The target is a response regulatory domain-containing protein from an Acidobacteriota bacterium.

Target sequence: MQWLGPDIVAKYESSRWPVLLSVCPNLDRMQSREHALLAAGYVVASASTLTAAKEMSQLCQFDIVLLDHECASDDGAKSIQQHHVSVLLESGTTERQLLSHLSQLLQVASASAAVH

Starting nanobody, numbered sequentially along its chain: QVQLVESGGGVVQTGDSLMLSCTVSGHISSIYMTGWFRQTPRKQREFVAAIRRDAAVRIYGNSVKGRFTVSRDNAKNMVYLRMNSLKPEDTAVYFCAVSYSRNGIGLPDNGYNYWGQGTQVTVSS

Predicted structure:
Amino acid sequence: MQWLGPDIVAKYESSRWPVLLSVCPNLDRMQSREHALLAAGYVVASASTLTAAKEMSQLCQFDIVLLDHECASDDGAKSIQQHHVSVLLESGTTERQLLSHLSQLLQVASASAAVH
Amino acid sequence: QVQLVESGGGVVQTGDSLMLSCTVSGHISSIYMTGWFRQTPRKQREFVAAIRRDAAVRIYGNSVKGRFTVSRDNAKNMVYLRMNSLKPEDTAVYFCAVSYSRNGIGLPDNGYNYWGQGTQVTVSS
């Protein structure tokens, strides 16, 4: 028995757009990143805490996890970095820099997934 | 035993903004995610956005390219969809829906248990 919503995930998988998890405790910065990533065509889940990010990672497969600089010193961030392709976003990272880094990582993540 | 009522729809012009509201009543303590979907007569229903009850998680589909924002007011038990820079292709019936369980949530294609009746948004060119 399935509790079905629309088949949106299959549509995104068919178009091959990556699914991102963005972790950011600052809500204004989170929203700005959301807008930039969505405009570029990504599917985006945002979490305001590392605890929420870990919970979502157990429920969903994400292609890349984006970690805000305010998360860097937390032991929860270390756990995420050990189990996921991740990007640590330094203070002052621009939207252009973010999108450029994602393009590079998606090439690497695709090659790594093919080996495994 | 959950009731969902959407409001805020109407007829607007290209470029306008509009905010939809979803009022949730009944057995609300078990709700995990609230989501927004939209439906036109010619297309399958689309996921738009979702927000976790504690607001710590937001999820967006890419159909609206960041023009919409989901939020919630826990004191009023309401979830909102702010729609900016509206275009004629945003014309649809907009539904809110809730999921009670982690088994049917996370990404937008799974397990929404209860649905509202929908509110019409019409964007004139």

All structures and binding effects here are computed rather than measured, and may be mistaken.

## Design 1: L107Y

The L107Y variant should bind less tightly than its parent, the starting nanobody. Leu107, in the binder's CDR3, rests against target Val9. With tyrosine there is no reliable pose, so a poor fit for the larger, more polar side chain is only a guess. Leu107 stays.

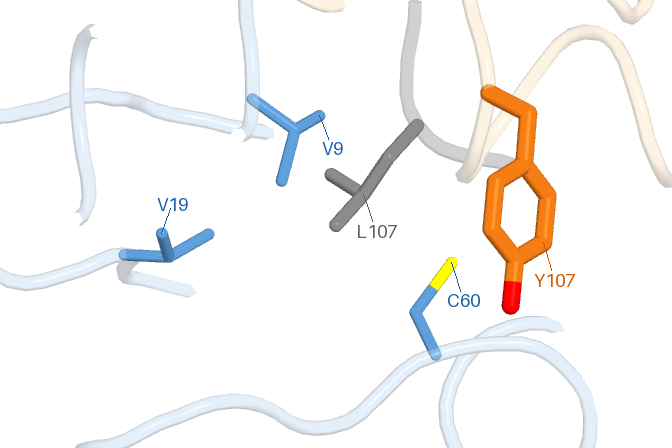
L107Y overlaid on the parent's pose near target Val9, Val19 and Cys60, with the old side chain gray, the new one orange and target residues blue. Throughout, dashed lines are the polar contacts of just the one model drawn; the discussion ignores those that don't recur across predictions.

## Design 2: R58Y/D109G/G111R

The binder with R58Y/D109G/G111R is predicted to underperform the parent. In CDR2, Tyr58 keeps arginine's backbone hydrogen bond to target Ser46 and adds packing against Met30. Binder positions 109 and 111 make no lasting contact before or after. The pose shifts, bringing binder Ile105 onto target Cys60 and Phe62. These added contacts do not explain the decline, and the mutations are dropped.

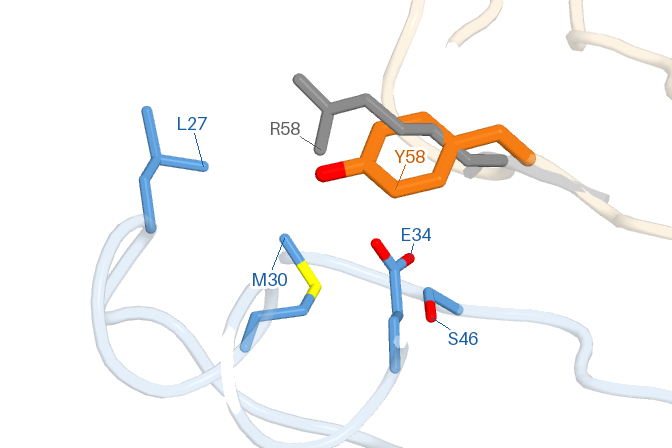
R58Y beside target Leu27, Met30, Glu34 and Ser46.

## Design 3: Y32H/R52S/P108Y

This variant is expected to bind much worse. In the parent, binder Tyr32 grazes target Glu55 and Leu59, Pro108 grazes target Val9, and Arg52 forms a salt bridge with target Glu55. The variant has no dependable pose. Losing the bridge is a plausible cause, but the three mutations cannot be separated, and none is kept.

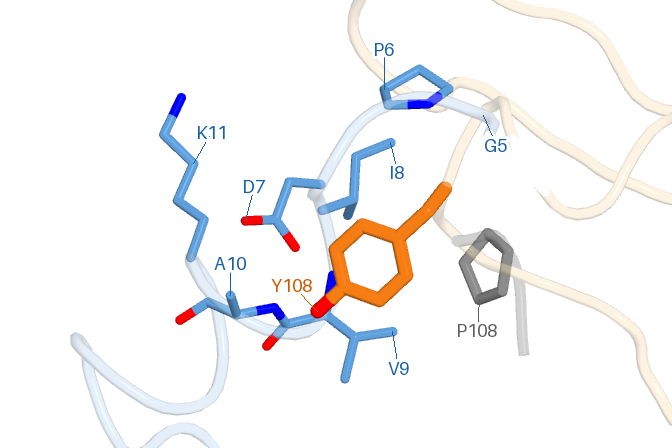
P108Y overlaid on the parent's pose, with target residues Gly5 through Lys11.

## Design 4: I105L/G106P/L107F

Carrying I105L/G106P/L107F, the nanobody is predicted to be a stronger binder than the parent. Ile105 only brushes target Leu59, whereas Leu105, in a shifted pose, packs against target Cys60. Pro106 gives up glycine's faint contact with that cysteine, and Phe107 trades packing on target Val9 for a light touch on Trp3. Proline may stiffen CDR3 and help seat the leucine, though no mutation is tested alone. This becomes the parent.

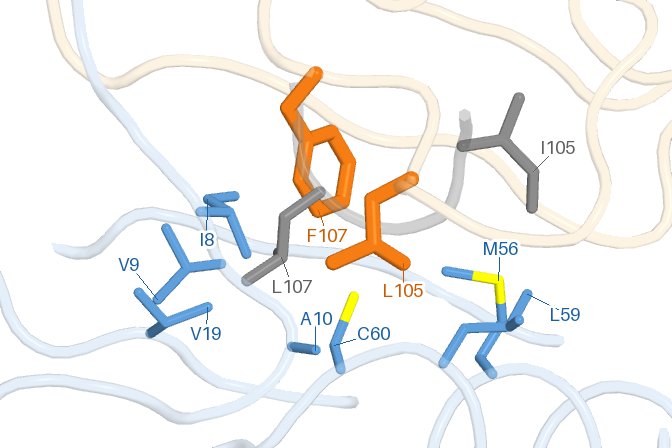
I105L and L107F, with target residues including Val9, Val19, Leu59 and Cys60.

## Design 5: Y32W/R58V/R102K/G111D

With Y32W/R58V/R102K/G111D, the nanobody is expected to bind more readily. Arg102 skims target Leu59, while Lys102 forms a salt bridge with target Glu55. Val58 keeps the backbone bond to target Ser46 but loses the bridge that Arg58 makes to target Glu34 in this parent. Trp32 loses tyrosine's packing on target Leu59, and position 111 still has no stable contact.

As the pose shifts, binder Leu105 gains target Val19 and Phe62, and binder Asn62 packs against target Gly41. Better burial of the leucine may outweigh the losses. All four mutations carry forward.

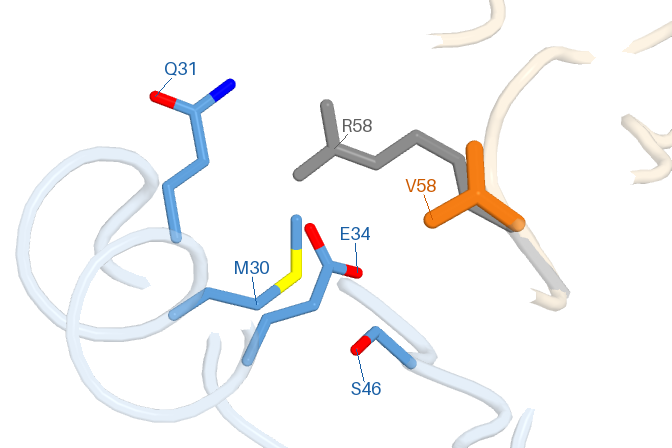
R58V beside target Met30, Gln31, Glu34 and Ser46.

## Design 6: A56V/V58T/S99D/K102R

The prediction for this set is a large impairment. Val56 and Thr58 keep their backbone bonds to target Ser48 and Ser46. The valine adds packing on target Ser48 and Thr49, and the threonine a hydrogen bond to target Glu34. Binder position 99 remains without steady contact. However, Arg102 loses lysine's bridge to target Glu55, and the shifted pose takes Leu105 off target Val19 and Phe62. The gains apparently cannot repay those losses, so the parent stands.

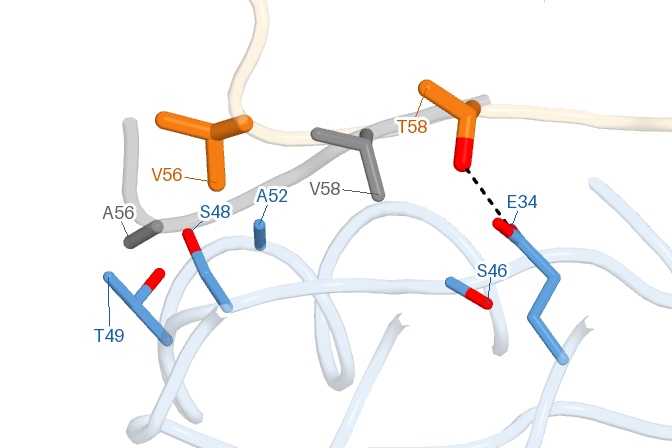
A56V and V58T, with target Glu34, Ser46, Ser48, Thr49 and Ala52.

## Design 7: V57F

By prediction, the V57F variant should bind more tightly than the parent. Val57 packs only against target Met56, while Phe57 also reaches target Leu21, Ala45 and Phe62. The ring seems to fill a hydrophobic patch too broad for valine. The pose adjusts: binder Trp32 and Val58 gain packing on target Met56 and Ser46 respectively, and binder Asn62 loses its packing on target Gly41. Phe57 is kept.

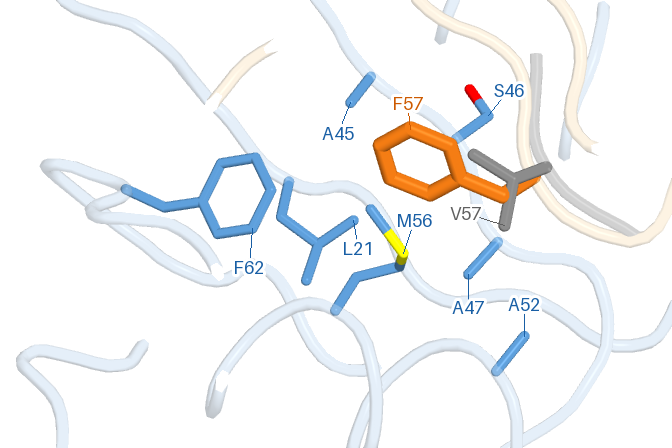
V57F among target residues including Leu21, Ala45, Met56 and Phe62.

## Design 8: R52Y

The binder with R52Y is predicted to fall far short of the parent. Arg52 lies against target Ala52 and pairs with target Glu55. Tyrosine offers bulk without positive charge, which may be why no reliable pose emerges. Arg52 stays.

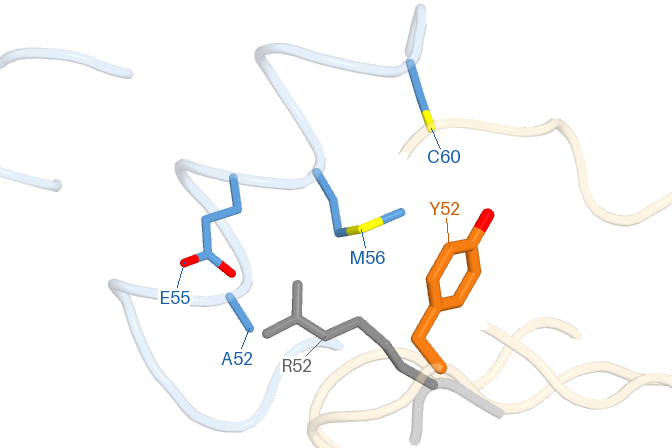
R52Y overlaid on the parent's pose, with target Ala52, Glu55, Met56 and Cys60.

## Design 9: K102R

The K102R variant is expected to bind about as well as the parent. In this parent, Lys102 packs against target Leu59 and no longer bridges to Glu55. Arginine keeps the charge and only grazes that leucine, suggesting that close packing here matters little. The parent keeps Lys102.

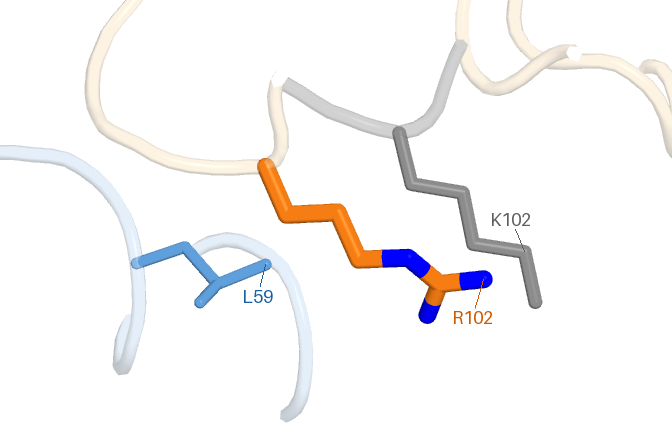
K102R beside target Leu59.

## Design 10: R52T

Carrying R52T, the nanobody is predicted to be a much weaker binder, and the mutation is dropped. Short, neutral threonine cannot reproduce arginine's salt bridge to target Glu55, and its pose is uncertain. Both a large and a small neutral replacement fare badly, which points to a need for charge and reach.

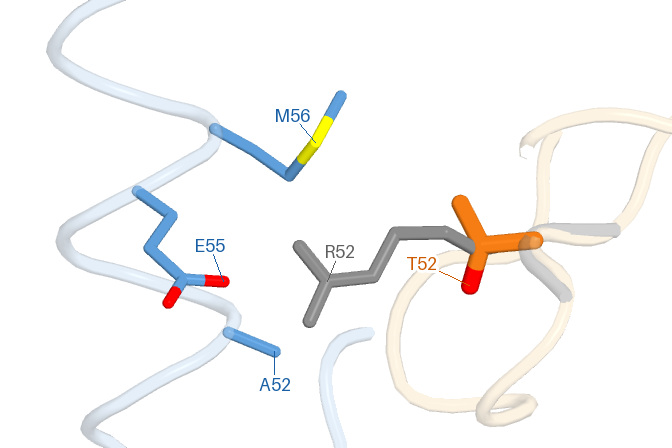
R52T overlaid on the parent's pose, with target Ala52, Glu55 and Met56.

## Design 11: F57L/I59V/L105V/F107V

With these four mutations, the nanobody is expected to bind far less readily. In the parent, Phe57 covers its hydrophobic patch and Ile59 meets target Ala45. Leu105 lies on target Val19, Cys60 and Phe62, and Phe107 now on target Val19 and Val43. Every replacement is nonpolar but smaller, and no trustworthy pose results. Volume probably matters alongside hydrophobicity, though no single position can be blamed. The parent stands.

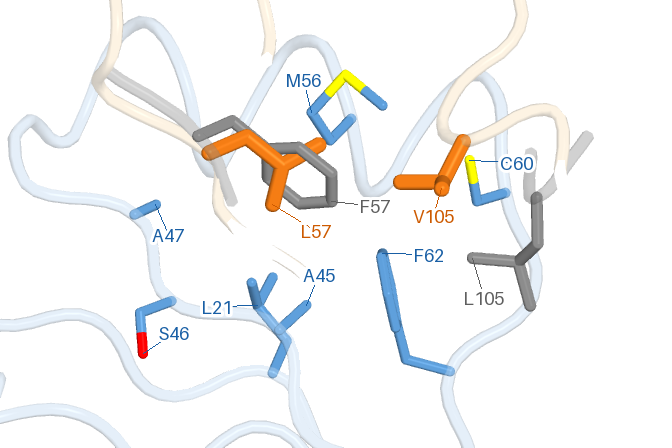
F57L and L105V overlaid on the parent's pose, with target residues including Leu21, Ala45, Met56, Cys60 and Phe62.

## Design 12: V58R

The prediction for V58R is a wash. Arg58 restores the salt bridge to target Glu34 in place of valine's packing on target Ser46, and the backbone bond to that serine persists. The bridge may only just repay the lost packing and the cost of stripping water from the charges. Val58 stays.

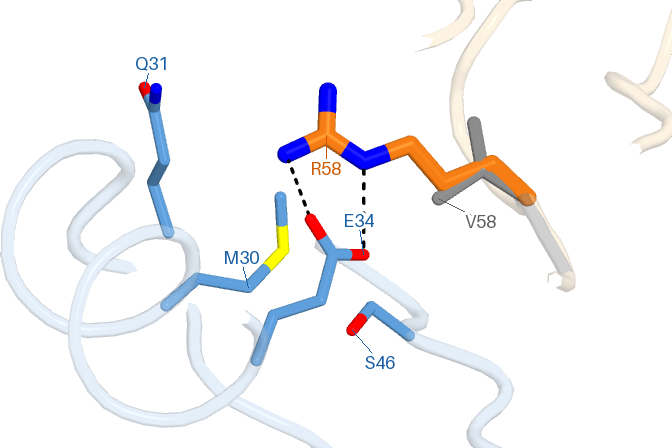
V58R beside target Met30, Gln31, Glu34 and Ser46.

## Design 13: R52K/F57T/K102P/F107Q

As modelled, this variant should bind far less tightly than the parent. Polar side chains replace both binder rings, which otherwise cover hydrophobic target residues such as Met56 and Val19. Proline replaces the lysine on target Leu59, and Lys52 keeps the charge facing target Glu55 but lacks arginine's forked head. With four changes and no reliable pose, whether lysine alone could serve at 52 remains open. None is kept.

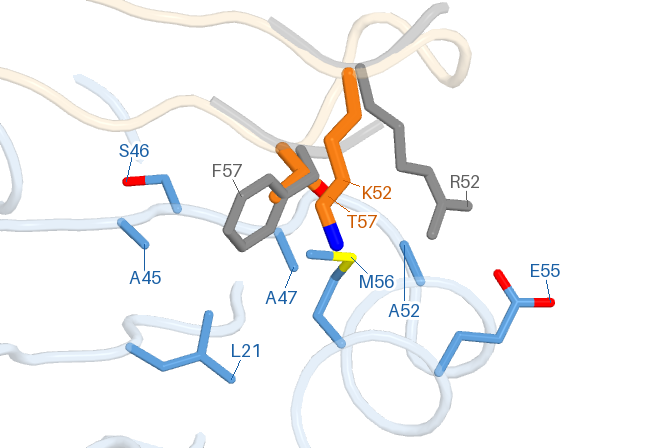
F57T and R52K overlaid on the parent's pose, with target residues including Leu21, Ala45, Glu55 and Met56.

## Design 14: F57K/G104L/L105I

The binder with F57K/G104L/L105I is predicted to underperform the parent by a wide margin. It adopts a different pose. Lys57 leaves phenylalanine's patch to lie against target Trp17, Val19 and Val43, bonding to the Trp17 backbone and bridging to target Asp63. Binder position 104 moves its backbone bond from target Leu59 to Val44 and packs against target Ala45 and Phe62, while Ile105 loses leucine's contacts. The cost of burying a charge at 57 may contribute to this rearrangement. The parent is unchanged.

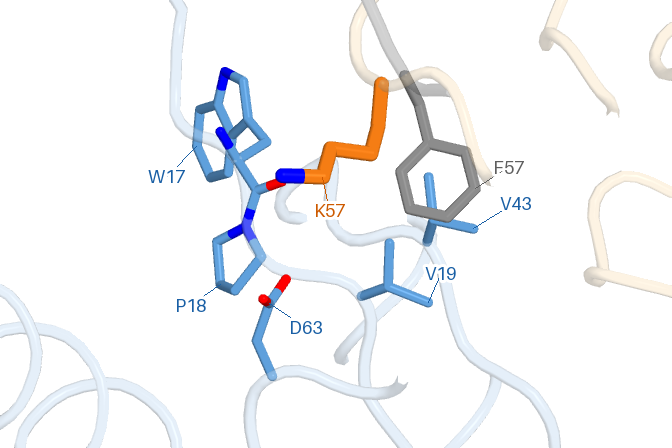
F57K, with the parent overlaid on the new pose, near target Trp17, Pro18, Val19, Val43 and Asp63.

## Design 15: A56L

The A56L variant is expected to bind much worse. Ala56 makes a backbone hydrogen bond to target Ser48. Leu56, in a different pose, instead bonds to the backbone of target Trp17 and packs against that residue. The original site may lack room for leucine, although the smaller valine keeps the Ser48 bond in design 6. Ala56 stays.

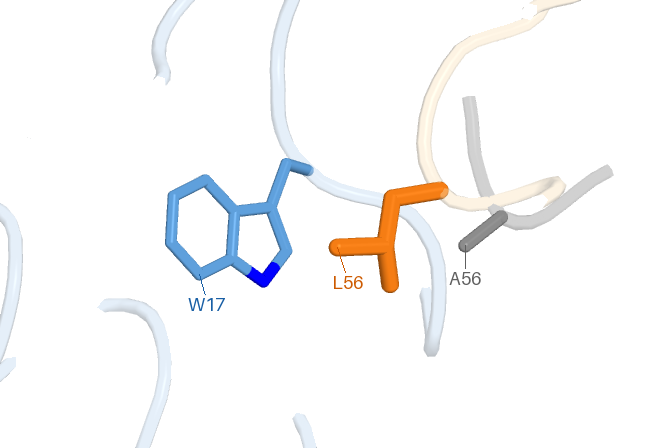
A56L, with the parent overlaid on the new pose, beside target Trp17.

## What the target wants

Design 7 is the best overall, with a confidently modelled interface and far better predicted binding than the start. It carries Y32W/V57F/R58V/R102K/I105L/G106P/L107F/G111D.

Final sequence: QVQLVESGGGVVQTGDSLMLSCTVSGHISSIWMTGWFRQTPRKQREFVAAIRRDAAFVIYGNSVKGRFTVSRDNAKNMVYLRMNSLKPEDTAVYFCAVSYSKNGLPFPDNDYNYWGQGTQVTVSS

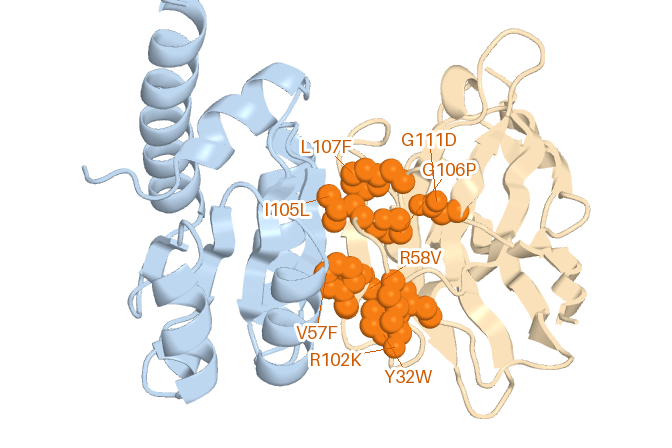
The final complex, with the target pale blue, the binder pale orange and side chains that differ from the start as orange spheres.

The predictions favor a binder whose Ala56, Val58 and Tyr60 pair backbone to backbone with target Ser48, Ser46 and Val44. Around that strand, the clearest preferences are arginine at binder position 52, facing target Glu55, and a large hydrophobic ring at 57, covering target Leu21, Ala45, Met56 and Phe62. In CDR3 they favor bulky nonpolar Leu105 and Phe107 over target Val19, Val43, Cys60 and Phe62, though this evidence comes from grouped mutations.

Binder position 58 accepts valine or arginine, and 102 lysine or arginine. The predictions disfavor neutral residues at 52, leucine at 56, and combinations that shrink the hydrophobic side chains or make them polar.